Biochemist: The target is a peptidase C-terminal archaeal/bacterial domain-containing protein from Psychrobacter sp. FDAARGOS_221.

Its sequence is: MKPLKQLAALAALMIAMPFAQASVYSEIEDSDAALAGQGFYPSHDEDGTGALAENEEKLTEFVLTRNETYMFTAVCDDDCTDIDLYVYDDNGQLIELDDEDDDFPIVGFTAEYSGSYYAEVTMYECATKYCGYIVRAYKEAQLGY

The starting minibinder, 86 residues long, is: MEKKVEKFAEKVIKYVKKGEKDIEIKAASSVFIFYLERYLKSKEKFSKKLYEKAVEALELLIEYYKDDPGRLEELKTLLKKVKENR

Here is the predicted structure of the unmutated complex.
Amino acid sequence: MKPLKQLAALAALMIAMPFAQASVYSEIEDSDAALAGQGFYPSHDEDGTGALAENEEKLTEFVLTRNETYMFTAVCDDDCTDIDLYVYDDNGQLIELDDEDDDFPIVGFTAEYSGSYYAEVTMYECATKYCGYIVRAYKEAQLGY
Amino acid sequence: MEKKVEKFAEKVIKYVKKGEKDIEIKAASSVFIFYLERYLKSKEKFSKKLYEKAVEALELLIEYYKDDPGRLEELKTLLKKVKENR
Repeated sequence: MKPLKQLAALAALMIAMPFAQASVYSEIEDSDAALAGQGFYPSHDEDGTGALAENEEKLTEFVLTRNETYMFTAVCDDDCTDIDLYVYDDNGQLIELDDEDDDFPIVGFTAEYSGSYYAEVTMYECATKYCGYIVRAYKEAQLGY
Repeated sequence: MEKKVEKFAEKVIKYVKKGEKDIEIKAASSVFIFYLERYLKSKEKFSKKLYEKAVEALELLIEYYKDDPGRLEELKTLLKKVKENR
């Protein structure tokens, strides 16, 4: 009986190199660096990611903790010049928005309850058929450290 | 890079003048400062439009952060660098 049965699975990981997403990854790195300047760091392991055509939107769920202060940013690729960010509570009520004419919306608020919140990205200006985006949540670093 | 600095200078100016929430002003200022520092390191000259907006944003932030000595000193240093790059 041959014991080395997992070798084929390791080869598959080498194929998953993203090359079409390079500009989005550069933009999210800038987001992280900028928010670190105010003491905010990524708070969740999963982001909202995807690709949207012009005038399309996508909701991403984030579970937040009551009385914690959060920032959300959205970034998009080089073909995108205007995306907007909206955050809703679990009743569908708008909490905050950034609909400025730019490609780096930022919103911030203190969570009033623990539970689900929904970040909506709306793709307003995309020069190609689809533009990639990332929405990321950040939390204020704990004081005293 | 120039467009990012200009857009975020405008965002800072708008937010400060509008009396936006403290967290929003601080977030916009951090992004503005991040791109402004990268632009200054690039040694590109400031166009008249970019110079005027960057100076206005920095002056508003200097007043906004007047009670934060560390941030205030950083902003004054940036303002000096921008004026030297005129």

What is the site like?

Structural biologist: It spans a helical stretch including target A34, L35 and Q38, strands carrying F40, M71 and I106, and an acidic loop with E100, D102 and D103 beside F104. All structures and binding changes here are computed, not measured.

Biochemist: What does F34Y do in the binder's second helix?

Structural biologist: It is predicted to be neutral. The starting design has no reliable placement on the target, and the added hydroxyl doesn't give it one.

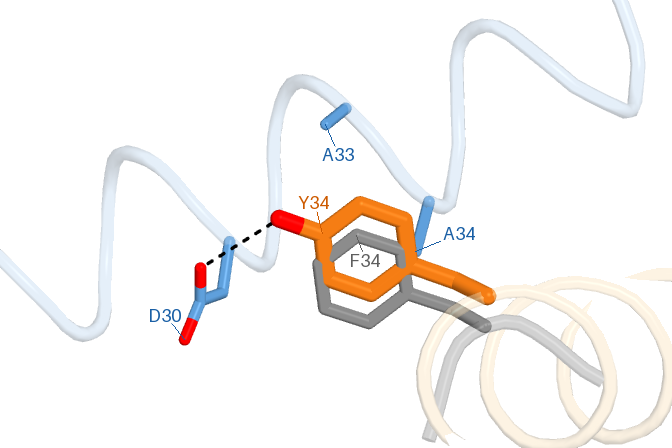
Binder F34Y with target D30, A33 and A34, showing the old side chain in gray, the new in orange and target residues in blue. Only one of the repeated predictions is pictured each time, with dashes for its possible hydrogen bonds; a bond that most other predictions lack is treated as absent in the text.

Biochemist: And S29H, in the same helix?

Structural biologist: Predicted binding is about the same. With either serine or the larger histidine, the binder's position remains uncertain.

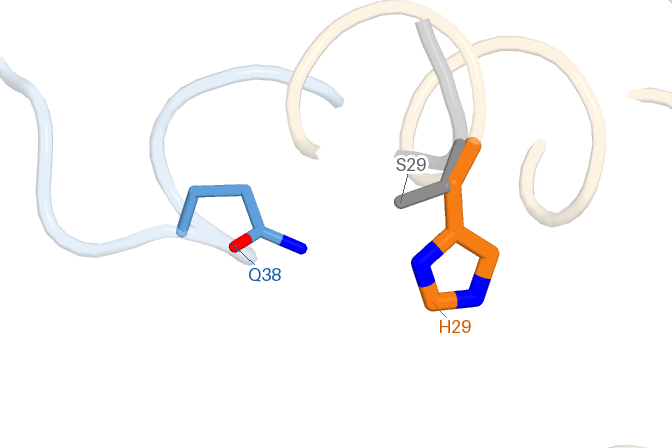
Binder S29H with target Q38.

Biochemist: What about Y35L?

Structural biologist: It is also predicted to be neutral. Leucine removes the aromatic ring and hydroxyl, but there are no dependable contacts to compare.

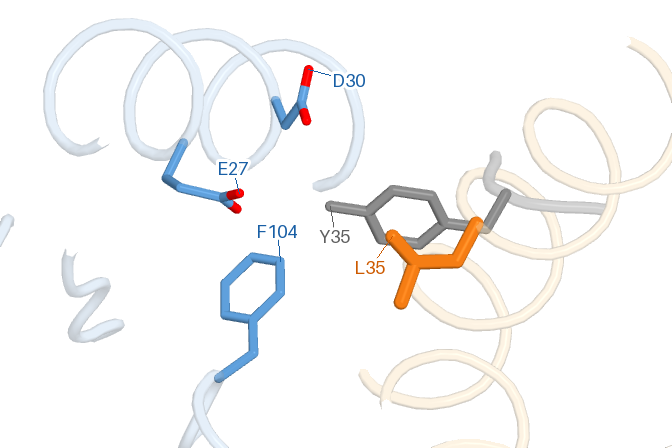
Binder Y35L with target E27, D30 and F104.

Biochemist: How does Y15N fare in the first helix?

Structural biologist: It is predicted to impair binding. Asparagine is smaller and generally less suited to helices, which may matter, though neither design docks clearly enough to tell.

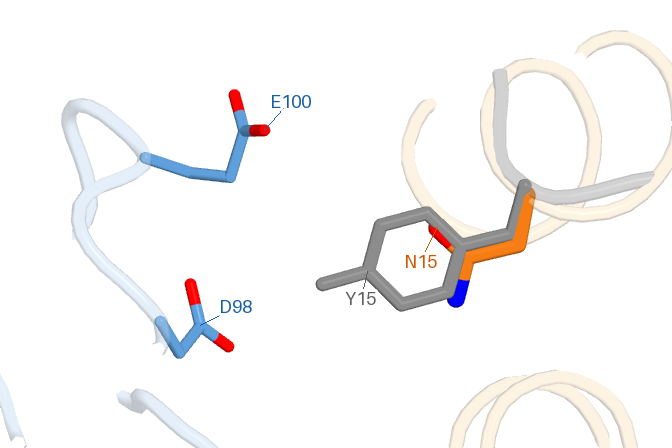
Binder Y15N with target D98 and E100.

Biochemist: What about K21R/I23Q, in the connecting loop and second helix?

Structural biologist: That design is a poorer predicted binder than the start. One mutation preserves a positive charge and the other makes a hydrophobic position polar, but their effects can't be separated, and the docking is still unresolved.

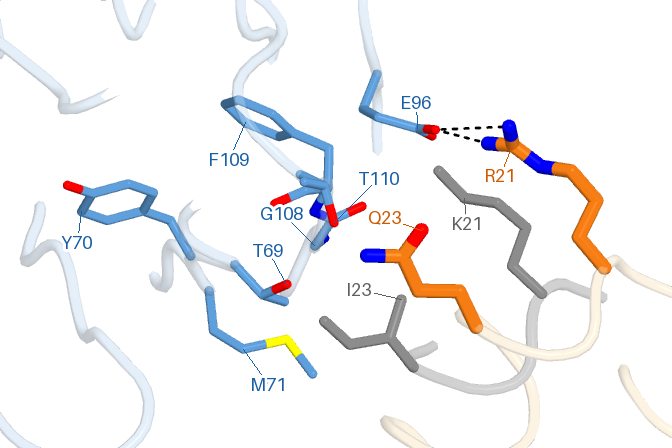
Binder K21R/I23Q with target residues including M71, E96 and G108.

Biochemist: And K26A, in the second helix?

Structural biologist: It is predicted to be neutral, again without a trustworthy pose. The starting sequence remains the best design so far.

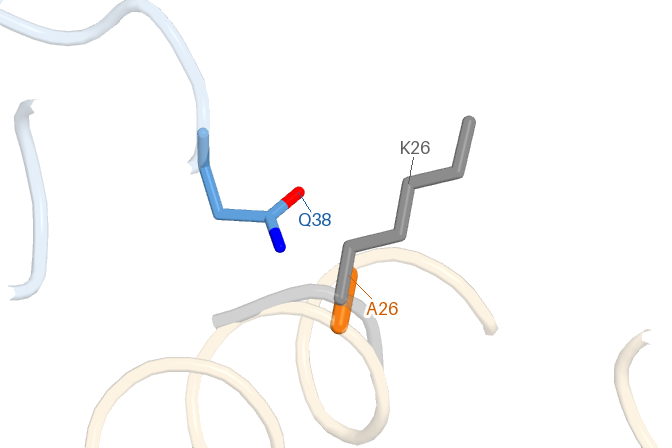
Binder K26A with target Q38.

Biochemist: What happens with S30A, one turn along?

Structural biologist: It is predicted to boost binding greatly. The binder now takes a defined pose, with its A30 resting against target L35 and Q38. Alanine favors helices more than serine does and has no hydroxyl to bury, so it plausibly steadies the helix while suiting the target's leucine. This becomes the best design so far.

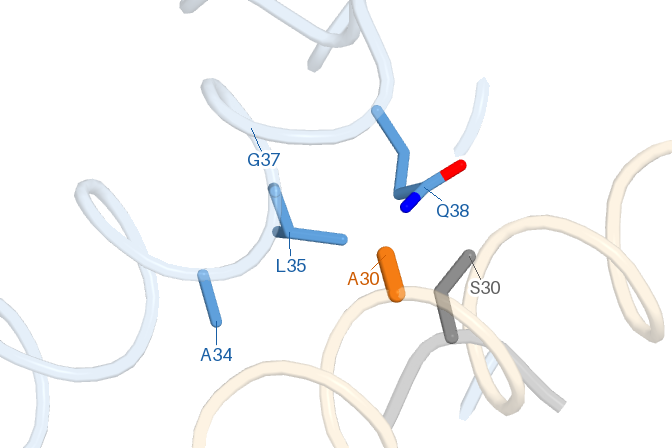
Binder S30A with target A34, L35, G37 and Q38.

Biochemist: With S30A in place, what does K14R do in the first helix?

Structural biologist: It is predicted to improve binding. The lysine forms a salt bridge with target E100, whereas arginine engages both E100 and D102, probably because its broad charged group can span them. In the fourth helix, binder R71 also gains a salt bridge to target E140, and binder E74 a hydrogen bond to target Q38. K14R is carried forward.

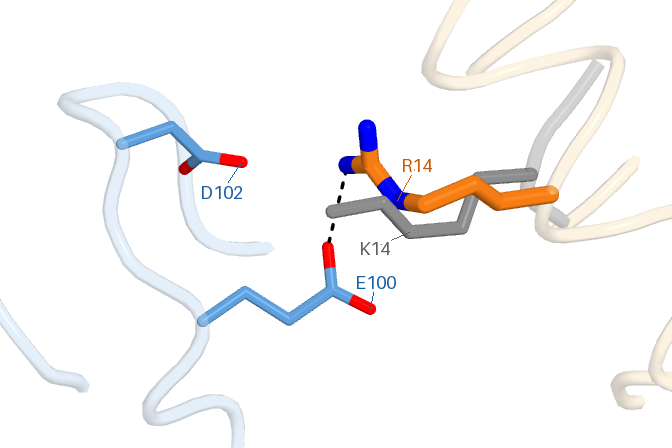
Binder K14R with target E100 and D102.

Biochemist: And K26I on that background?

Structural biologist: It is predicted to diminish binding sharply. Binder K26 lies against target F40 and pairs with E140, while isoleucine meets target Q38 instead. The binder also loses the contacts of K11 with target I106, A30 with target L35 and R71 with target E140, although its Y35 gains contact with target D30. The lysine seems to anchor this edge; K26A may have been neutral because there was no settled interface to disrupt.

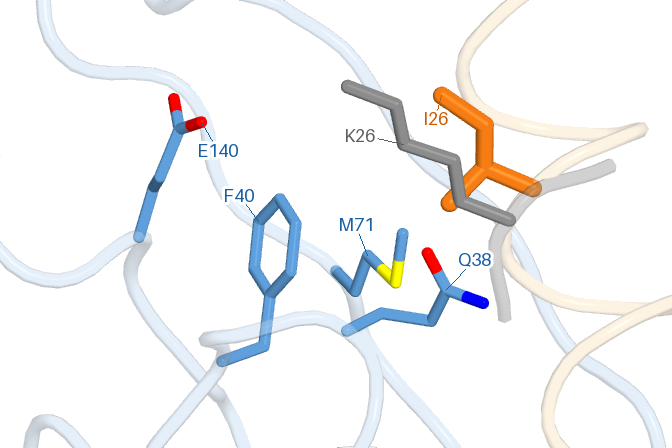
Binder K26I with target Q38, F40, M71 and E140.

Biochemist: What about I23V?

Structural biologist: It is predicted to be neutral. Valine keeps isoleucine's packing against target F40, M71 and G108 and adds T69, suggesting that either branched hydrophobic residue fits. S30A/K14R remains the best design so far.

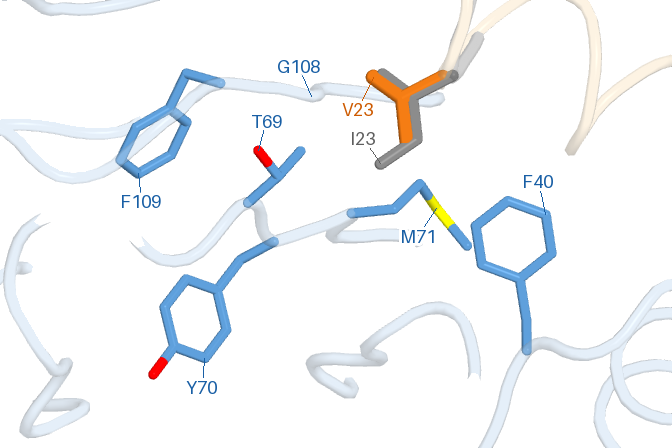
Binder I23V with target residues including F40, T69, M71 and G108.

Biochemist: How does I33K do in the second helix?

Structural biologist: It is predicted to be deleterious. Binder I33 only grazes target Q38, while lysine finds no lasting partner and the binder docks differently. So small a lost contact hardly explains the result; perhaps isoleucine supports the binder's own fold.

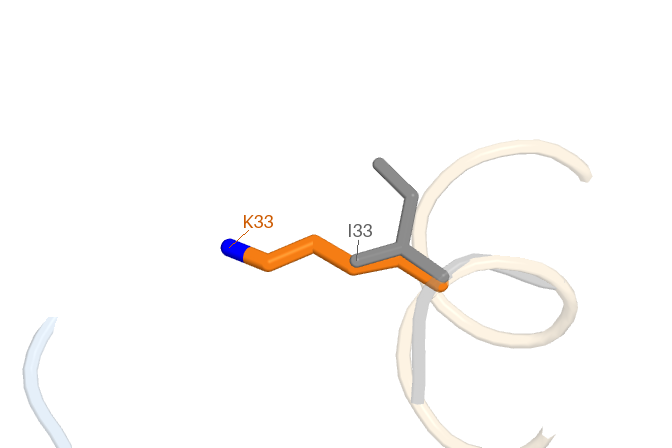
Binder I33K, with the old binder laid onto the new pose.

Biochemist: And Y15V?

Structural biologist: That design is a far poorer predicted binder. Binder Y15 hydrogen-bonds to target D98 and leans on I106, whereas the shorter valine holds no contact. The pose shifts: binder K7 trades target D103 for E100, binder F8 moves from target F104 to D102, and binder K4 loses target E27. Binder D22 also ends up near target E140, a likely repulsion.

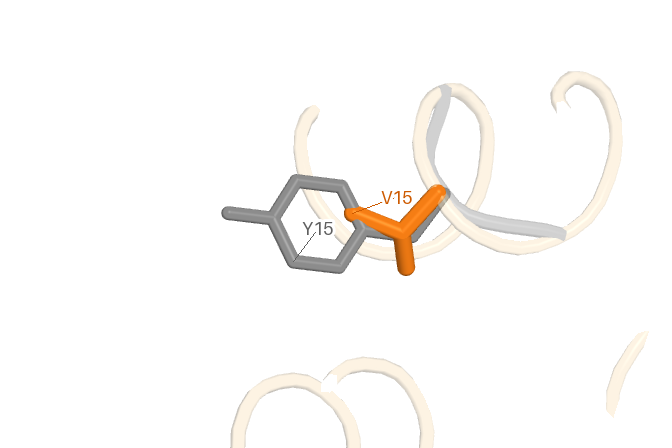
Binder Y15V, with the old binder laid onto the new pose.

Biochemist: What does E20K/V31M do?

Structural biologist: It is predicted to boost binding. In the binder's loop, E20 sits near the similarly charged target E100, which lysine merely brushes. In the second helix, methionine keeps valine's contacts with target A34 and F104 and extends to S31 and L35. Less repulsion, fuller packing or both could be responsible, even though binder R71 and E74 lose their bonds to target E140 and Q38. Both mutations join the best design so far.

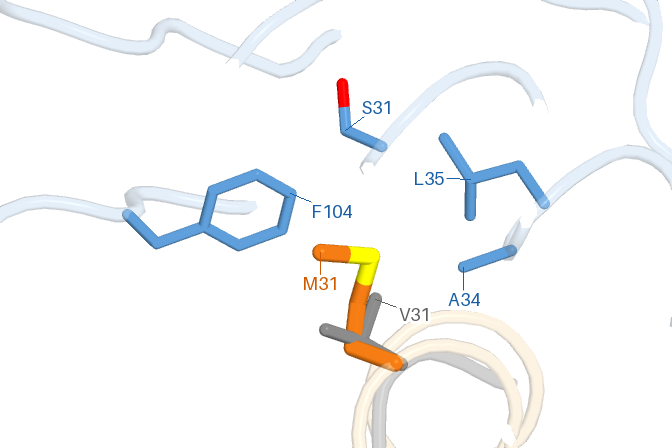
Binder V31M with target S31, A34, L35 and F104.

Biochemist: From there, what about Y15F?

Structural biologist: It is predicted to impair binding severely. Phenylalanine loses both the hydrogen bond to target D98 and the packing against I106, and only skims E100. Binder K21 also loses its hydrogen bond to the backbone of target G108. With asparagine and valine also unfavorable, I infer that this position needs tyrosine's combination of reach and hydroxyl.

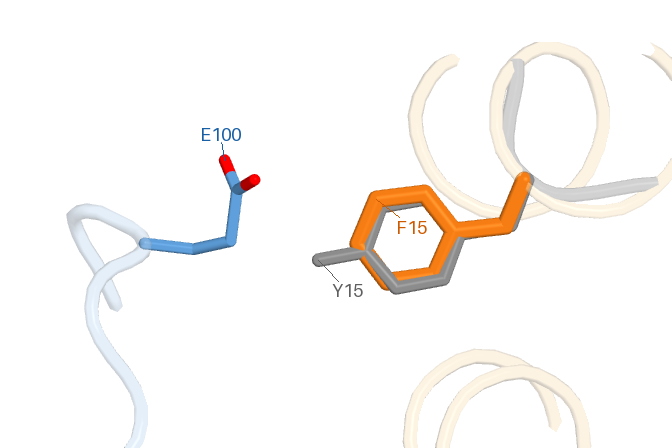
Binder Y15F with target E100, the old binder laid onto the new pose.

Biochemist: And A27G/F34Y?

Structural biologist: Together they are predicted to be neutral. Binder A27 nestles against target F40, M71 and I106, while glycine makes only glancing contact with L35, M71 and I106. Binder Y34 retains the packing against target D30, A33 and A34 and adds a hydrogen bond to D30. Binder K26 and M31 lose packing against target E140 and L35, respectively. Gains and losses may cancel, or both mutations may matter little. Neither is kept.

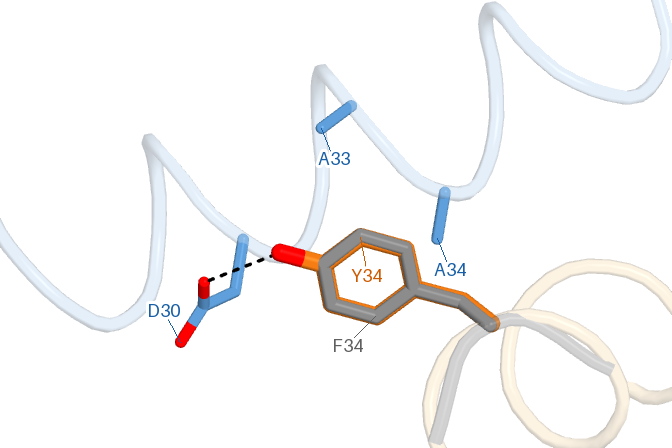
Binder F34Y with target D30, A33 and A34.

Biochemist: What does E74Q do in the fourth helix?

Structural biologist: Predicted binding is essentially unchanged. Glutamine hydrogen-bonds to target Q38, which glutamate scarcely reaches, but that brings no clear benefit and the mutation isn't retained.

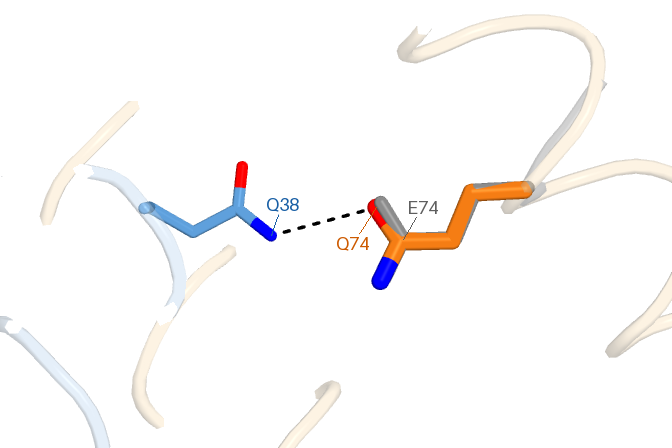
Binder E74Q with target Q38.

Biochemist: Which design is best overall?

Structural biologist: K14R/E20K/S30A/V31M, a far better predicted binder than the start, with a confidently modelled interface.

Its sequence is: MEKKVEKFAEKVIRYVKKGKKDIEIKAASAMFIFYLERYLKSKEKFSKKLYEKAVEALELLIEYYKDDPGRLEELKTLLKKVKENR

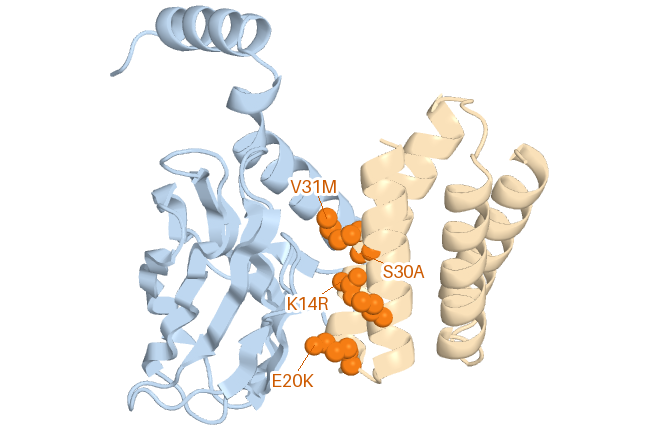
The final complex, with the target in pale blue, the binder in pale orange and side chains that differ from the start as orange spheres.

Biochemist: So what does this target want from a binder?

Structural biologist: The predictions favor positive charges around a hydrophobic center. Binder K4 pairs with target E27, while binder K7, K11, R14 and K18 meet the acidic loop, with arginine preferred over lysine at 14. Binder K21 and K26 pair with target E96 and E140. The first helix also supplies aromatics: F8 against target F104, and Y15 linking target D98 and I106.

Along the binder's second helix, the predictions favor isoleucine or valine at 23, a small residue at 27 and alanine at 30, covering target F40, M71, I106 and L35. Binder M31, F34 and Y35 meet the target's helical stretch, with M31 favored in combination with K20.

They argue against serine at binder position 30, isoleucine at 26, lysine at 33, and replacing Y15, even with phenylalanine. Acidic residues near the target's carboxylates deserve caution, although binder E24 is accommodated beside target E96, where it hydrogen-bonds to the backbone of target G108.